# Reading a minibinder's interface with TsaE

A helical leucine, hydrophobic among acidic neighbors, marks this site on the tRNA threonylcarbamoyladenosine biosynthesis protein TsaE from a Legionellales bacterium. The binder is a 63-residue minibinder that meets it with two helices. All structures and outcomes here are computed predictions about the interface, not measurements.

Target sequence: MTNTTYYVPDSDAMEALGASLVNACQTGSKVIFLYGNLGAGKTTLVRGFLRALGFKGSVKSPTFTVVESYEVNHQLIHHFDLYRLNDPEELEQLGIRDYLDEGNICFFEWPEKTQNNLPSPHLSCYIEILKNGRNVRIVNRPLA

Starting binder: MTLEEILGIVLINVGTQAELMARLKREGNTEGYEKARKVHTRLVKKAAEVTELVKEQRAAAAQ

Predicted complex (target, then binder):
Amino acid sequence: MTNTTYYVPDSDAMEALGASLVNACQTGSKVIFLYGNLGAGKTTLVRGFLRALGFKGSVKSPTFTVVESYEVNHQLIHHFDLYRLNDPEELEQLGIRDYLDEGNICFFEWPEKTQNNLPSPHLSCYIEILKNGRNVRIVNRPLA
Amino acid sequence: MTLEEILGIVLINVGTQAELMARLKREGNTEGYEKARKVHTRLVKKAAEVTELVKEQRAAAAQ
């Protein structure tokens, strides 16, 4: 387990931090939880990750569709925004667990909405808004 | 969310996976295609399940 805090002064730095997660996900980390208030930079981090793999398109949080899927550099990546989730039954009704197949990388924004009804994450990113940037605490946790 | 909203989201995502599958097939990406196909198949089953929940809800409201 590692627990590292980064000072992130702007969106370019947040994208660079997202890019830095690629190696961890290629060596085993498949479930990533992103914590932070509205505007903290969760989607910016995901964009950096996708761009590092070579994705060229627009990356927006899928608040309406709940999930957006990407295939890039032989990786299938699912980006979830659970902000609209109000009830654990909605996880089942939306089929969110059906995306958790082998080899798929899954980012979850607002994972606290699930009340622990998802698998334990391999990575957790806690984004704290500061007056002049962000602190991002990254916890990398081996699973039992 | 309402069951109708959830069904709408699931149906949109069935379409998204189908579009992804078509692209991956054109690109000759067999591994990616199979991953997307598994998700698509599961979502189709989920859509049928949620459709039945919507029908049950509407039937109950008509009582």

Below, residues numbered 64 or higher belong to the target, and lower numbers to the binder. Each variant is built from, and compared with, the current lead, the best design so far.

## Variant 1

Aspartate goes in place of Met1, arginine in place of Ile6, histidine in place of Arg23 and glutamine in place of Arg42. Met1 and Ile6 lie against target Glu90, Arg23 grazes Glu71, and Arg42 pairs with Asp101. Is predicted binding stronger, weaker or unchanged?

Much weaker. No reliable pose emerges, so contacts cannot explain why, though charging two hydrophobic interface positions may contribute.

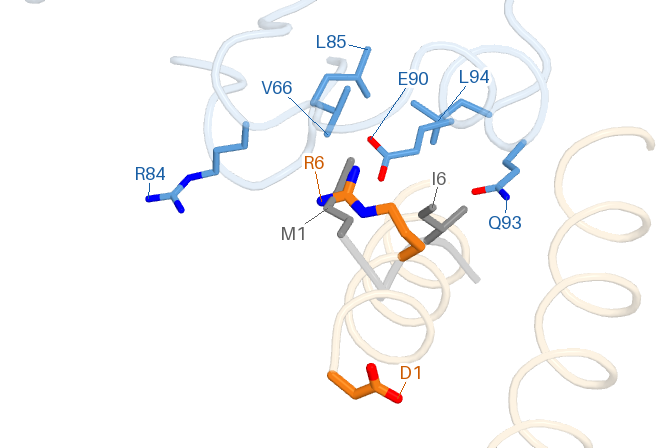
Arginine in place of Ile6 and aspartate in place of Met1 near Arg84, Glu90 and Leu94, with old side chains gray, new ones orange and target residues blue. Throughout, dashed lines are the polar contacts of just the one model drawn; the description keeps to bonds found in a majority of the models.

## Variant 2

Ile12 only brushes target Phe64 and Thr65. Could you assess whether arginine in place of Ile12 makes a better or worse binder?

A better one, by prediction, and it becomes the current lead. Arg12 rests on Thr65, hydrogen-bonds to the Val67 backbone and forms a salt bridge with Glu68. Its reach and charge probably outweigh Asn13's lost hydrogen bond to Thr65.

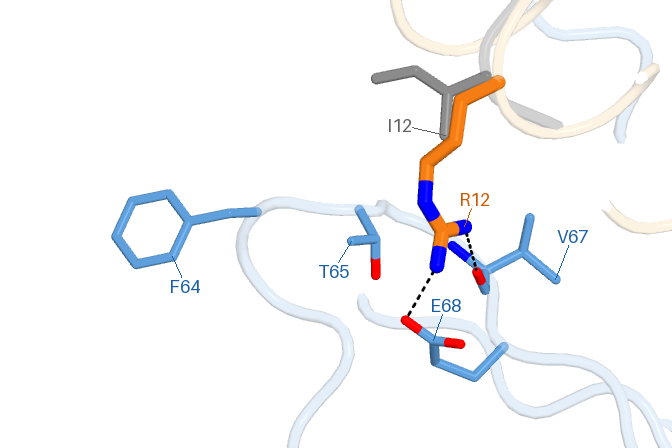
Arginine in place of Ile12, with target Thr65, Val67 and Glu68.

## Variant 3

Take aspartate in place of Met1, histidine in place of Ile6 and glutamine in place of Val50. Together the originals cover target Arg84, Leu85, Glu90, Gln93 and Leu94. Can you tell whether modelled binding is better or worse?

Far worse. His6 and Gln50 hydrogen-bond to Gln93, but Asp1 holds no steady contact. The new polar bonds seem a poor trade for methionine's packing.

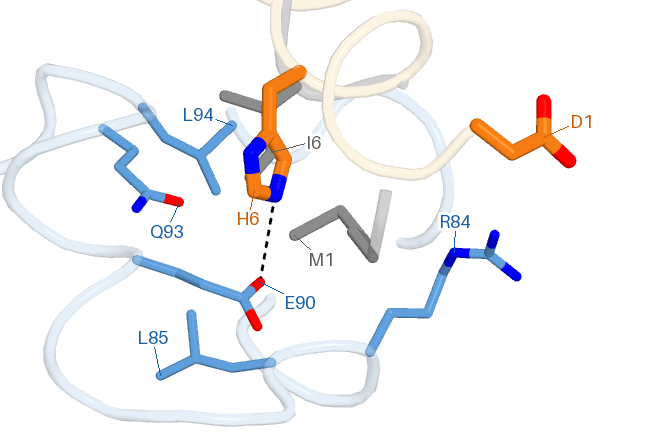
Histidine in place of Ile6 and aspartate in place of Met1, with target Glu90, Gln93 and Leu94.

## Variant 4

Here valine stands in place of Ile6, alanine in place of Arg12, glutamate in place of Lys38 and phenylalanine in place of Lys46. Their target partners include Leu94, Glu68, Glu102 and Glu92, respectively. Which bin fits: stronger, weaker or no change?

Far weaker, as computed. The binder adopts a different pose, where Ala12 touches Glu128 and the other three lack steady contacts. Removing three positive charges plausibly unseats it from this acidic surface.

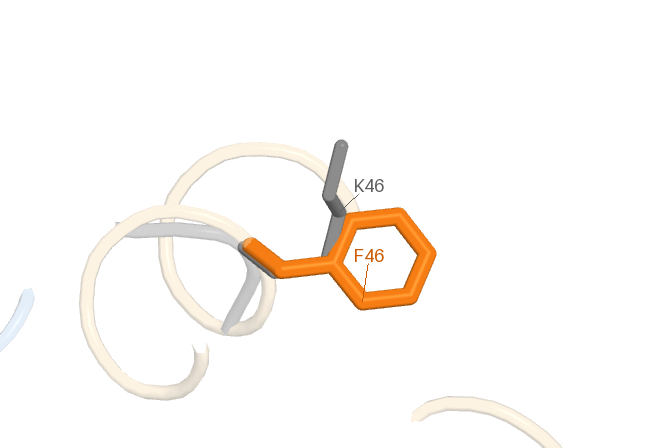
Phenylalanine in place of Lys46, with the old binder laid onto the new pose.

## Variant 5

Glu5 pairs with target Arg84, Val10 touches Leu94, and Arg12 pairs with Glu68. Would leucine in place of Glu5, asparagine in place of Val10 and isoleucine in place of Arg12 make a better or worse binder?

A worse one is predicted. Asn10 hydrogen-bonds to the Gln93 backbone, while Leu5 and Ile12 merely skim the target. Losing two salt bridges and some packing is the likely cost.

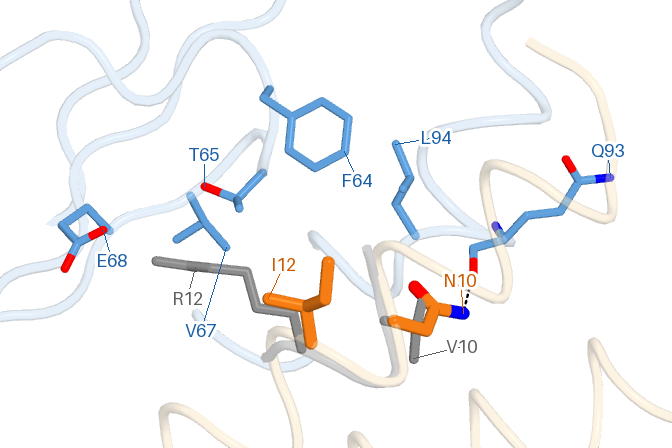
Isoleucine in place of Arg12 and asparagine in place of Val10, with target Glu68, Gln93 and Leu94.

## Variant 6

Consider glutamine in place of Glu5, alanine in place of Val10, methionine in place of Asn13 and isoleucine in place of Glu27. The originals meet target Arg84, Leu94, Val67 and like-charged Glu71, respectively. Is binding better or worse than the current lead's?

Neither; predicted binding is about equal. Met13 spans Val67, Leu94 and Tyr99, perhaps offsetting the lost salt bridges to Arg84 and Glu68.

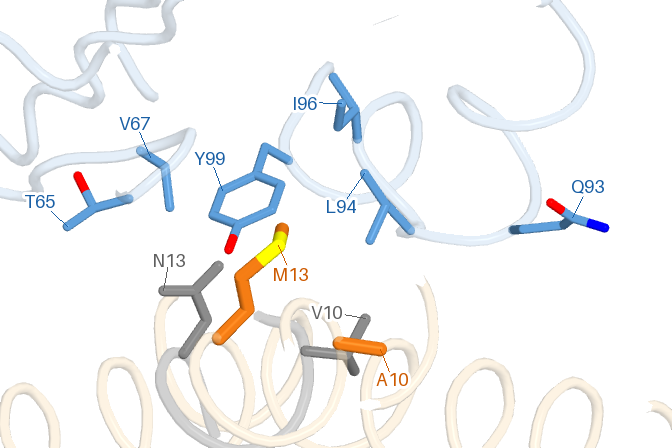
Methionine in place of Asn13 and alanine in place of Val10, with target Val67, Leu94 and Tyr99.

## Variant 7

This variant has glutamate in place of Leu3, tyrosine in place of Glu5, valine in place of Leu24 and leucine in place of Val39. Leu3 grazes target Gln93; the others contact Arg84, Glu71 and Tyr99, respectively. Stronger, weaker or unchanged?

Essentially unchanged in the prediction. Tyr5 hydrogen-bonds to Arg84 and the Phe64 backbone, and Leu39 adds contact with Asp98. These may balance the missing salt bridge.

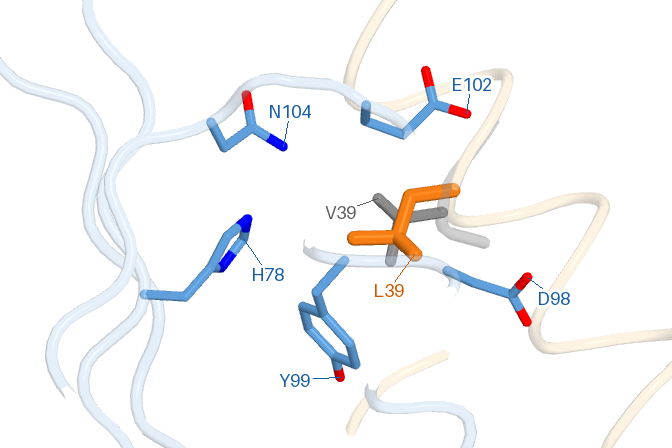
Leucine in place of Val39, with target Asp98 and Tyr99.

## Variant 8

Glu5 and Arg42 pair with target Arg84 and Asp101, Lys35 contacts Glu102, and Leu43 touches Tyr99. How would you assess arginine in place of Glu5, glutamate in place of Lys35, phenylalanine in place of Arg42 and alanine in place of Leu43?

The computed binder is far worse, with no trustworthy pose to inspect. Both charge reversals could set like charges together, but neither is tested alone.

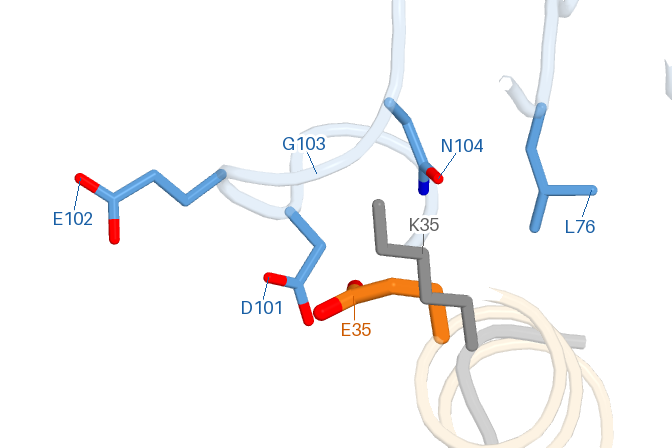
Glutamate in place of Lys35, with target Leu76 and Glu102.

## Variant 9

Lys35 lies against target Leu76 and Glu102, hydrogen-bonding to the latter's backbone. Does arginine in place of Lys35 leave binding better or worse?

Neither; modelled binding is comparable. Arg35 settles against Gly103 instead, suggesting that either long, positive side chain serves here.

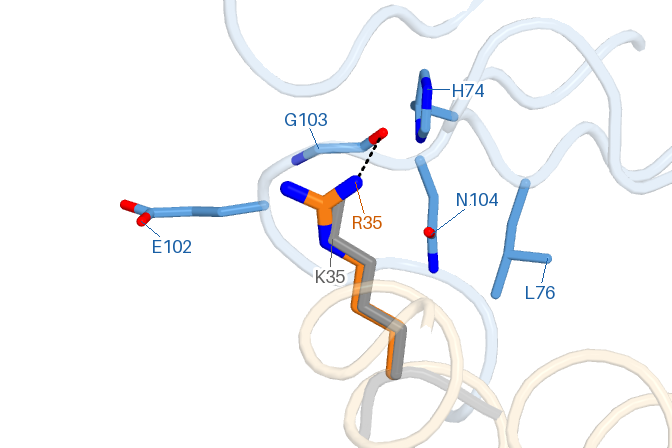
Arginine in place of Lys35, with target Leu76, Glu102 and Gly103.

## Variant 10

Now glutamine is in place of Met1, asparagine in place of Arg23, methionine in place of Lys35 and valine in place of Leu53. In the current lead, Met1 touches Leu85, Arg23 pairs with Glu71, Lys35 contacts Glu102, and Leu53 grazes Gln93. Is expected binding stronger, weaker or unchanged?

Much weaker. Gln1 hydrogen-bonds to Arg84 and Glu90, and Met35 retains Leu76, but the Glu71 and Arg84 salt bridges disappear, probably contributing to the drop.

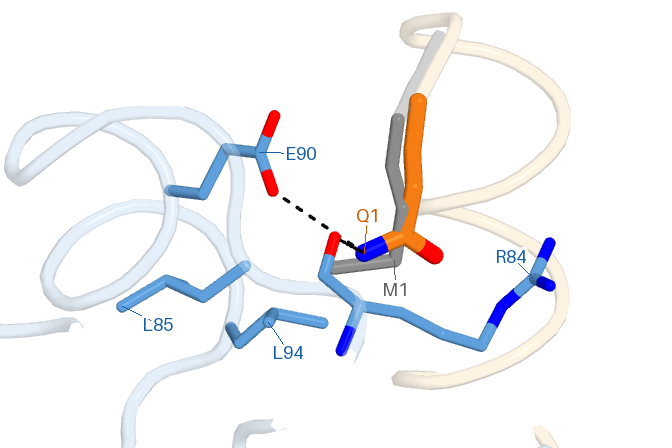
Glutamine in place of Met1, with target Arg84, Leu85 and Glu90.

## Variant 11

Met1, Arg12 and Lys35 engage target Leu85, Glu68 and Glu102, respectively, while Leu20 brushes Glu71. Could you judge leucine in place of Met1, tyrosine in place of Arg12, glutamine in place of Leu20 and proline in place of Lys35?

The prediction is a far worse binder. Gln20 gains Ser69, but Leu1 misses Leu85, and Tyr12 offers Glu68 a hydrogen bond without a charge. Pro35 makes little contact and may disturb the second helix.

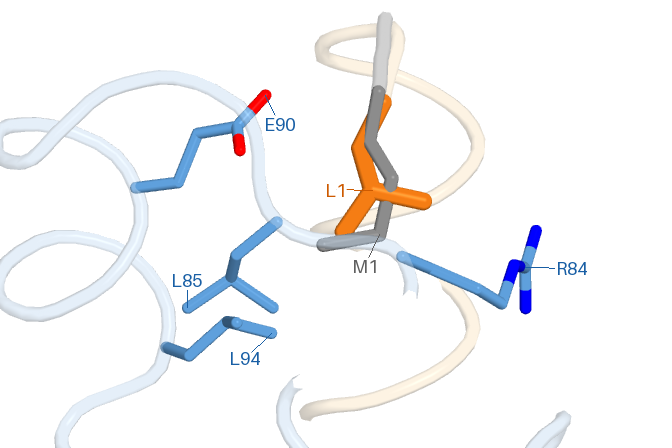
Leucine in place of Met1, with target Arg84, Leu85 and Glu90.

## Variant 12

Arg12 pairs with target Glu68, Asn13 touches Val67, and Ala36 scarcely reaches Leu76. With histidine in place of Arg12, lysine in place of Asn13 and phenylalanine in place of Ala36, is computed binding better or worse?

Far worse. Lys13 and Phe36 both reach Ser69, while Gln17 loses its hydrogen bond there and His12 disengages. Losing arginine and crowding Ser69 are both plausible causes.

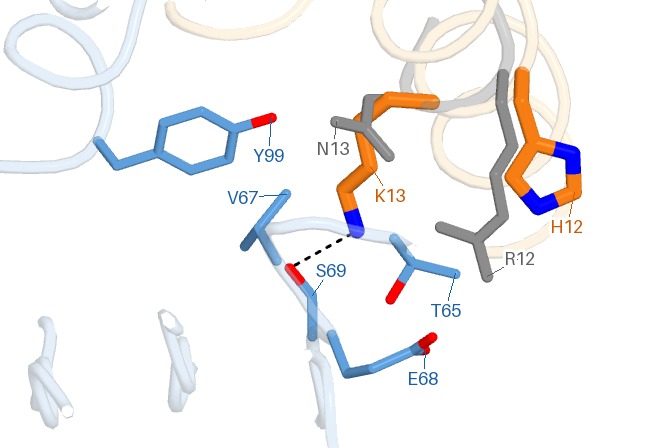
Lysine in place of Asn13 and histidine in place of Arg12, with target Val67, Glu68 and Ser69.

## Variant 13

Threonine goes in place of Met1, isoleucine in place of Arg23, histidine in place of Asn29 and asparagine in place of Arg42. Their target partners include Leu85, Glu71, His74 and Asp101, respectively. Would you sort this as stronger, weaker or unchanged?

Weaker, by prediction. His29 adds packing against His74, apparently too little to repay methionine's lost packing and both arginines' salt bridges.

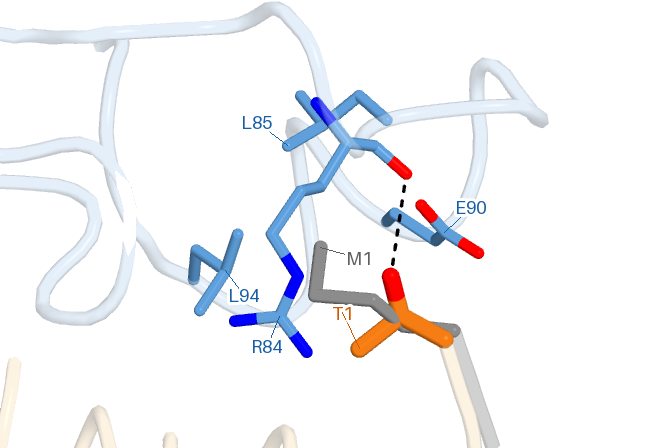
Threonine in place of Met1, with target Arg84, Leu85 and Glu90.

## Variant 14

Ile6 nestles against target Glu90, Gln93 and Leu94; Leu20 grazes Glu71, which pairs with Arg23. Do leucine in place of Ile6, isoleucine in place of Leu20 and asparagine in place of Arg23 make a better or worse binder?

A far worse one, as modelled. Ile20 gains Ser69 and Glu71, but Leu6 misses Gln93 and Asn23 loses the salt bridge. Both shape and charge may matter.

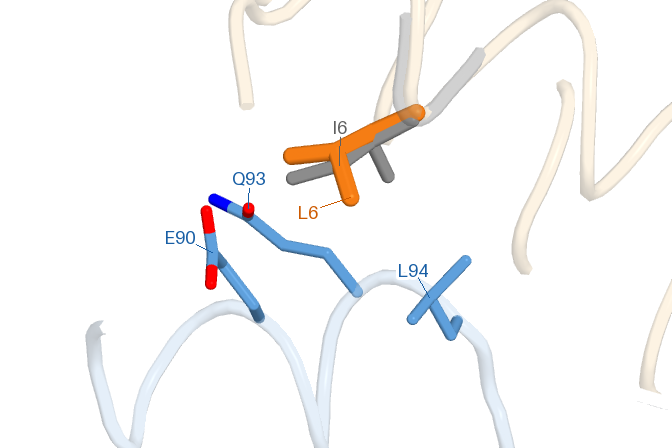
Leucine in place of Ile6, with target Glu90, Gln93 and Leu94.

## Variant 15

Lys46, on the second helix, hydrogen-bonds to the target's Glu92 backbone and touches Gln93 and Gly95. Can you tell whether arginine in place of Lys46 helps or hurts?

Neither; predicted binding stays about level. Arg46 keeps the hydrogen bond and pairs with Asp98, but reduced packing may cancel that gain.

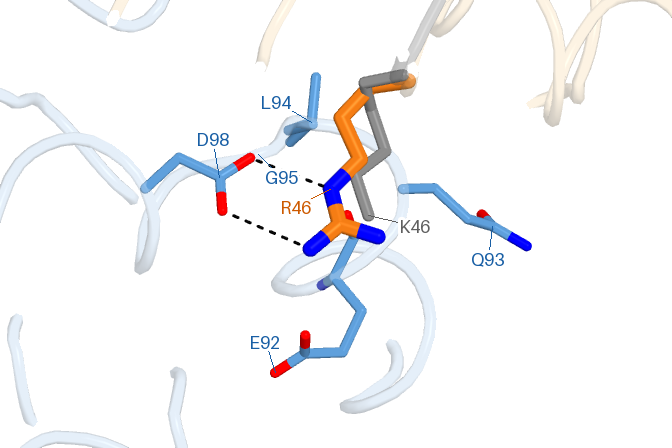
Arginine in place of Lys46, with target Glu92, Gly95 and Asp98.

## Variant 16

Glu5 pairs with target Arg84, Ile6 touches Leu94, and Ala36 skims Leu76. Where do proline in place of Glu5, valine in place of Ile6 and leucine in place of Ala36 fall: stronger, weaker or unchanged?

Computed binding is weaker. Val6 keeps its partners and Leu36 reaches Leu76, but the salt bridge goes and Met1 loses much of its hold. Proline may distort the binder's N-terminal end.

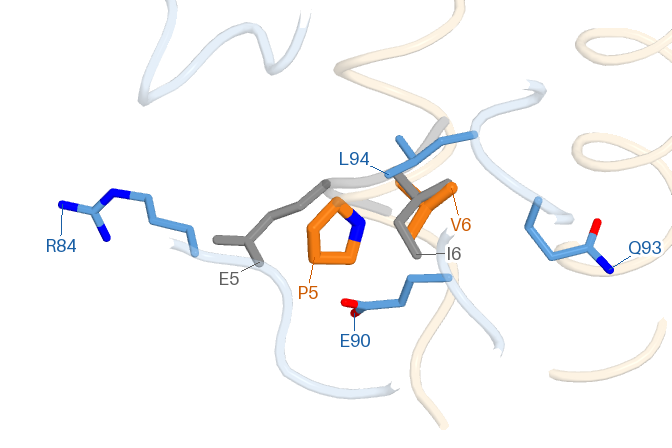
Valine in place of Ile6 and proline in place of Glu5, with target Arg84, Glu90 and Leu94.

## Variant 17

Take glutamine in place of Asn13, isoleucine in place of Leu20, arginine in place of Glu31 and arginine in place of Lys35. Asn13 touches Val67, Leu20 grazes Glu71, Glu31 has no steady partner, and Lys35 contacts Leu76 and Glu102. Would you expect a better or worse binder?

A better one is predicted, and it becomes the current lead. Gln13 hydrogen-bonds to Ser69 and the Val67 backbone, Ile20 rests on Glu71, and Arg35 bonds to the His74 backbone; Arg31 stays free. Glutamine's extra reach may help, though it is not tested alone.

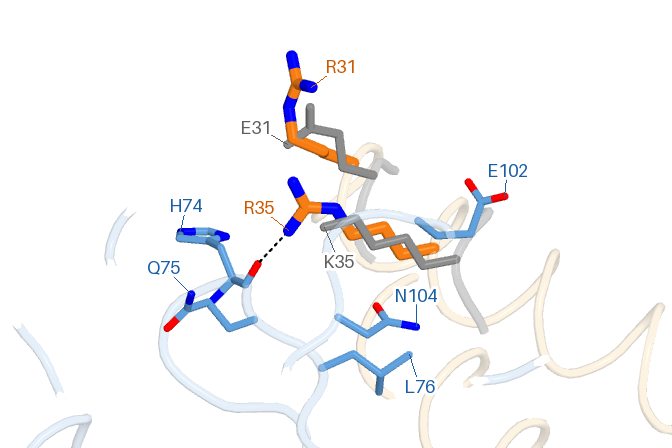
Arginines in place of Lys35 and Glu31, with target His74, Leu76 and Glu102.

## Variant 18

Arg12 and Arg42 pair with target Glu68 and Asp101; Val39 and Val50 touch Tyr99 and Gln93. Do histidine in place of Arg12, asparagine in place of Val39, glutamate in place of Arg42 and threonine in place of Val50 leave modelled binding better or worse?

Far worse. Both salt bridges vanish, Asn39 and Thr50 make only glancing contact, and Glu42 sits beside Asp98, where repulsion is likely.

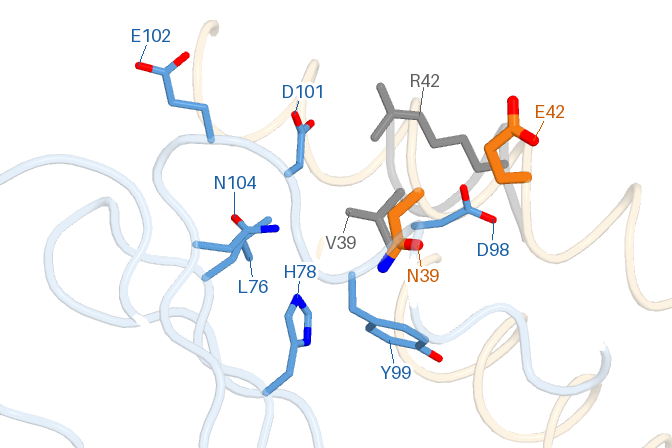
Asparagine in place of Val39 and glutamate in place of Arg42, with target Asp98, Tyr99 and Asp101.

## Variant 19

Leu24 touches target Glu71, Lys46 now pairs with Glu92, and Glu49 lacks a steady partner. With threonine in place of Leu24, arginine in place of Lys46 and lysine in place of Glu49, is predicted binding stronger, weaker or unchanged?

Stronger, making this the current lead. Thr24 keeps Glu71, Arg46 bridges Glu92 and Asp98, and Lys49 stays free. Arg46 alone made little difference earlier, so the gain may depend on its companions, perhaps through added positive charge.

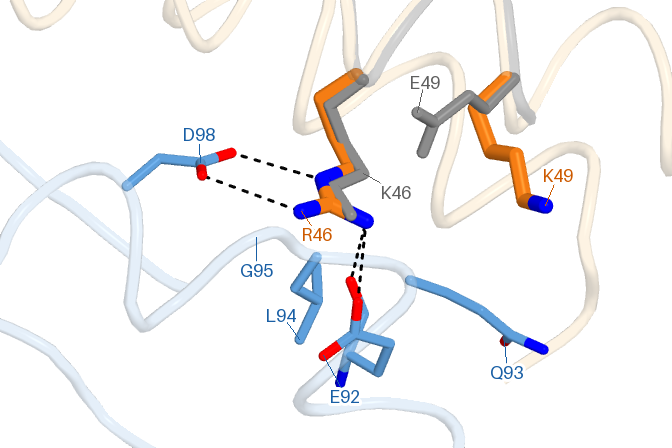
Arginine in place of Lys46 and lysine in place of Glu49, with target Glu92 and Asp98.

## What this target wants

Variant 19 is the best design overall, predicted to bind far better than the start. It carries Arg12, Gln13, Ile20, Thr24, Arg31, Arg35, Arg46 and Lys49.

Final binder: MTLEEILGIVLRQVGTQAEIMARTKREGNTRGYERARKVHTRLVKRAAKVTELVKEQRAAAAQ

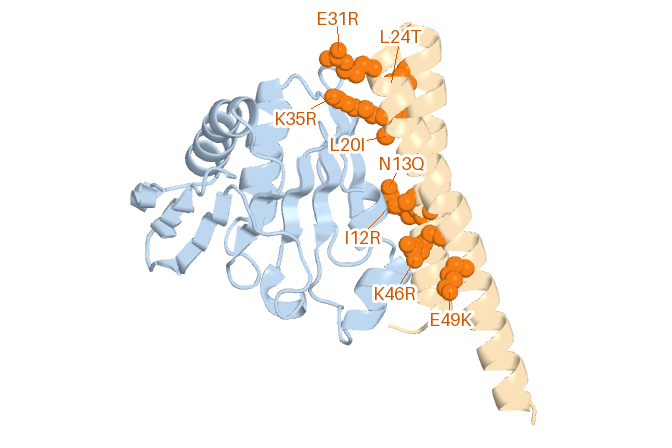
The final complex, with the target pale blue, the binder pale orange and side chains that differ from the start as orange spheres.

The predictions favor long, positive side chains facing the target's acids: Arg12 at Glu68, Arg23 at Glu71, Arg42 at Asp101, and Arg46 between Glu92 and Asp98. Only Arg12 shows a benefit as a lone substitution. Glu5 complements target Arg84, while Gln13 and Gln17 hydrogen-bond to the strand bearing Ser69.

They also favor hydrophobic packing: Met1 against Arg84 and Leu85; Ile6, Ile9 and Val10 around Leu94; and Val39 and Leu43 on Tyr99. Positions 24 and 35 tolerate some variation.

The predictions argue against acids facing the region from Asp98 to Glu102, prolines in the helices, and trading hydrophobic packing for polar contacts. Every variant replacing Met1, Ile6, Arg12, Arg23 or Arg42 is predicted to bind worse, although each carries other substitutions that could share the blame.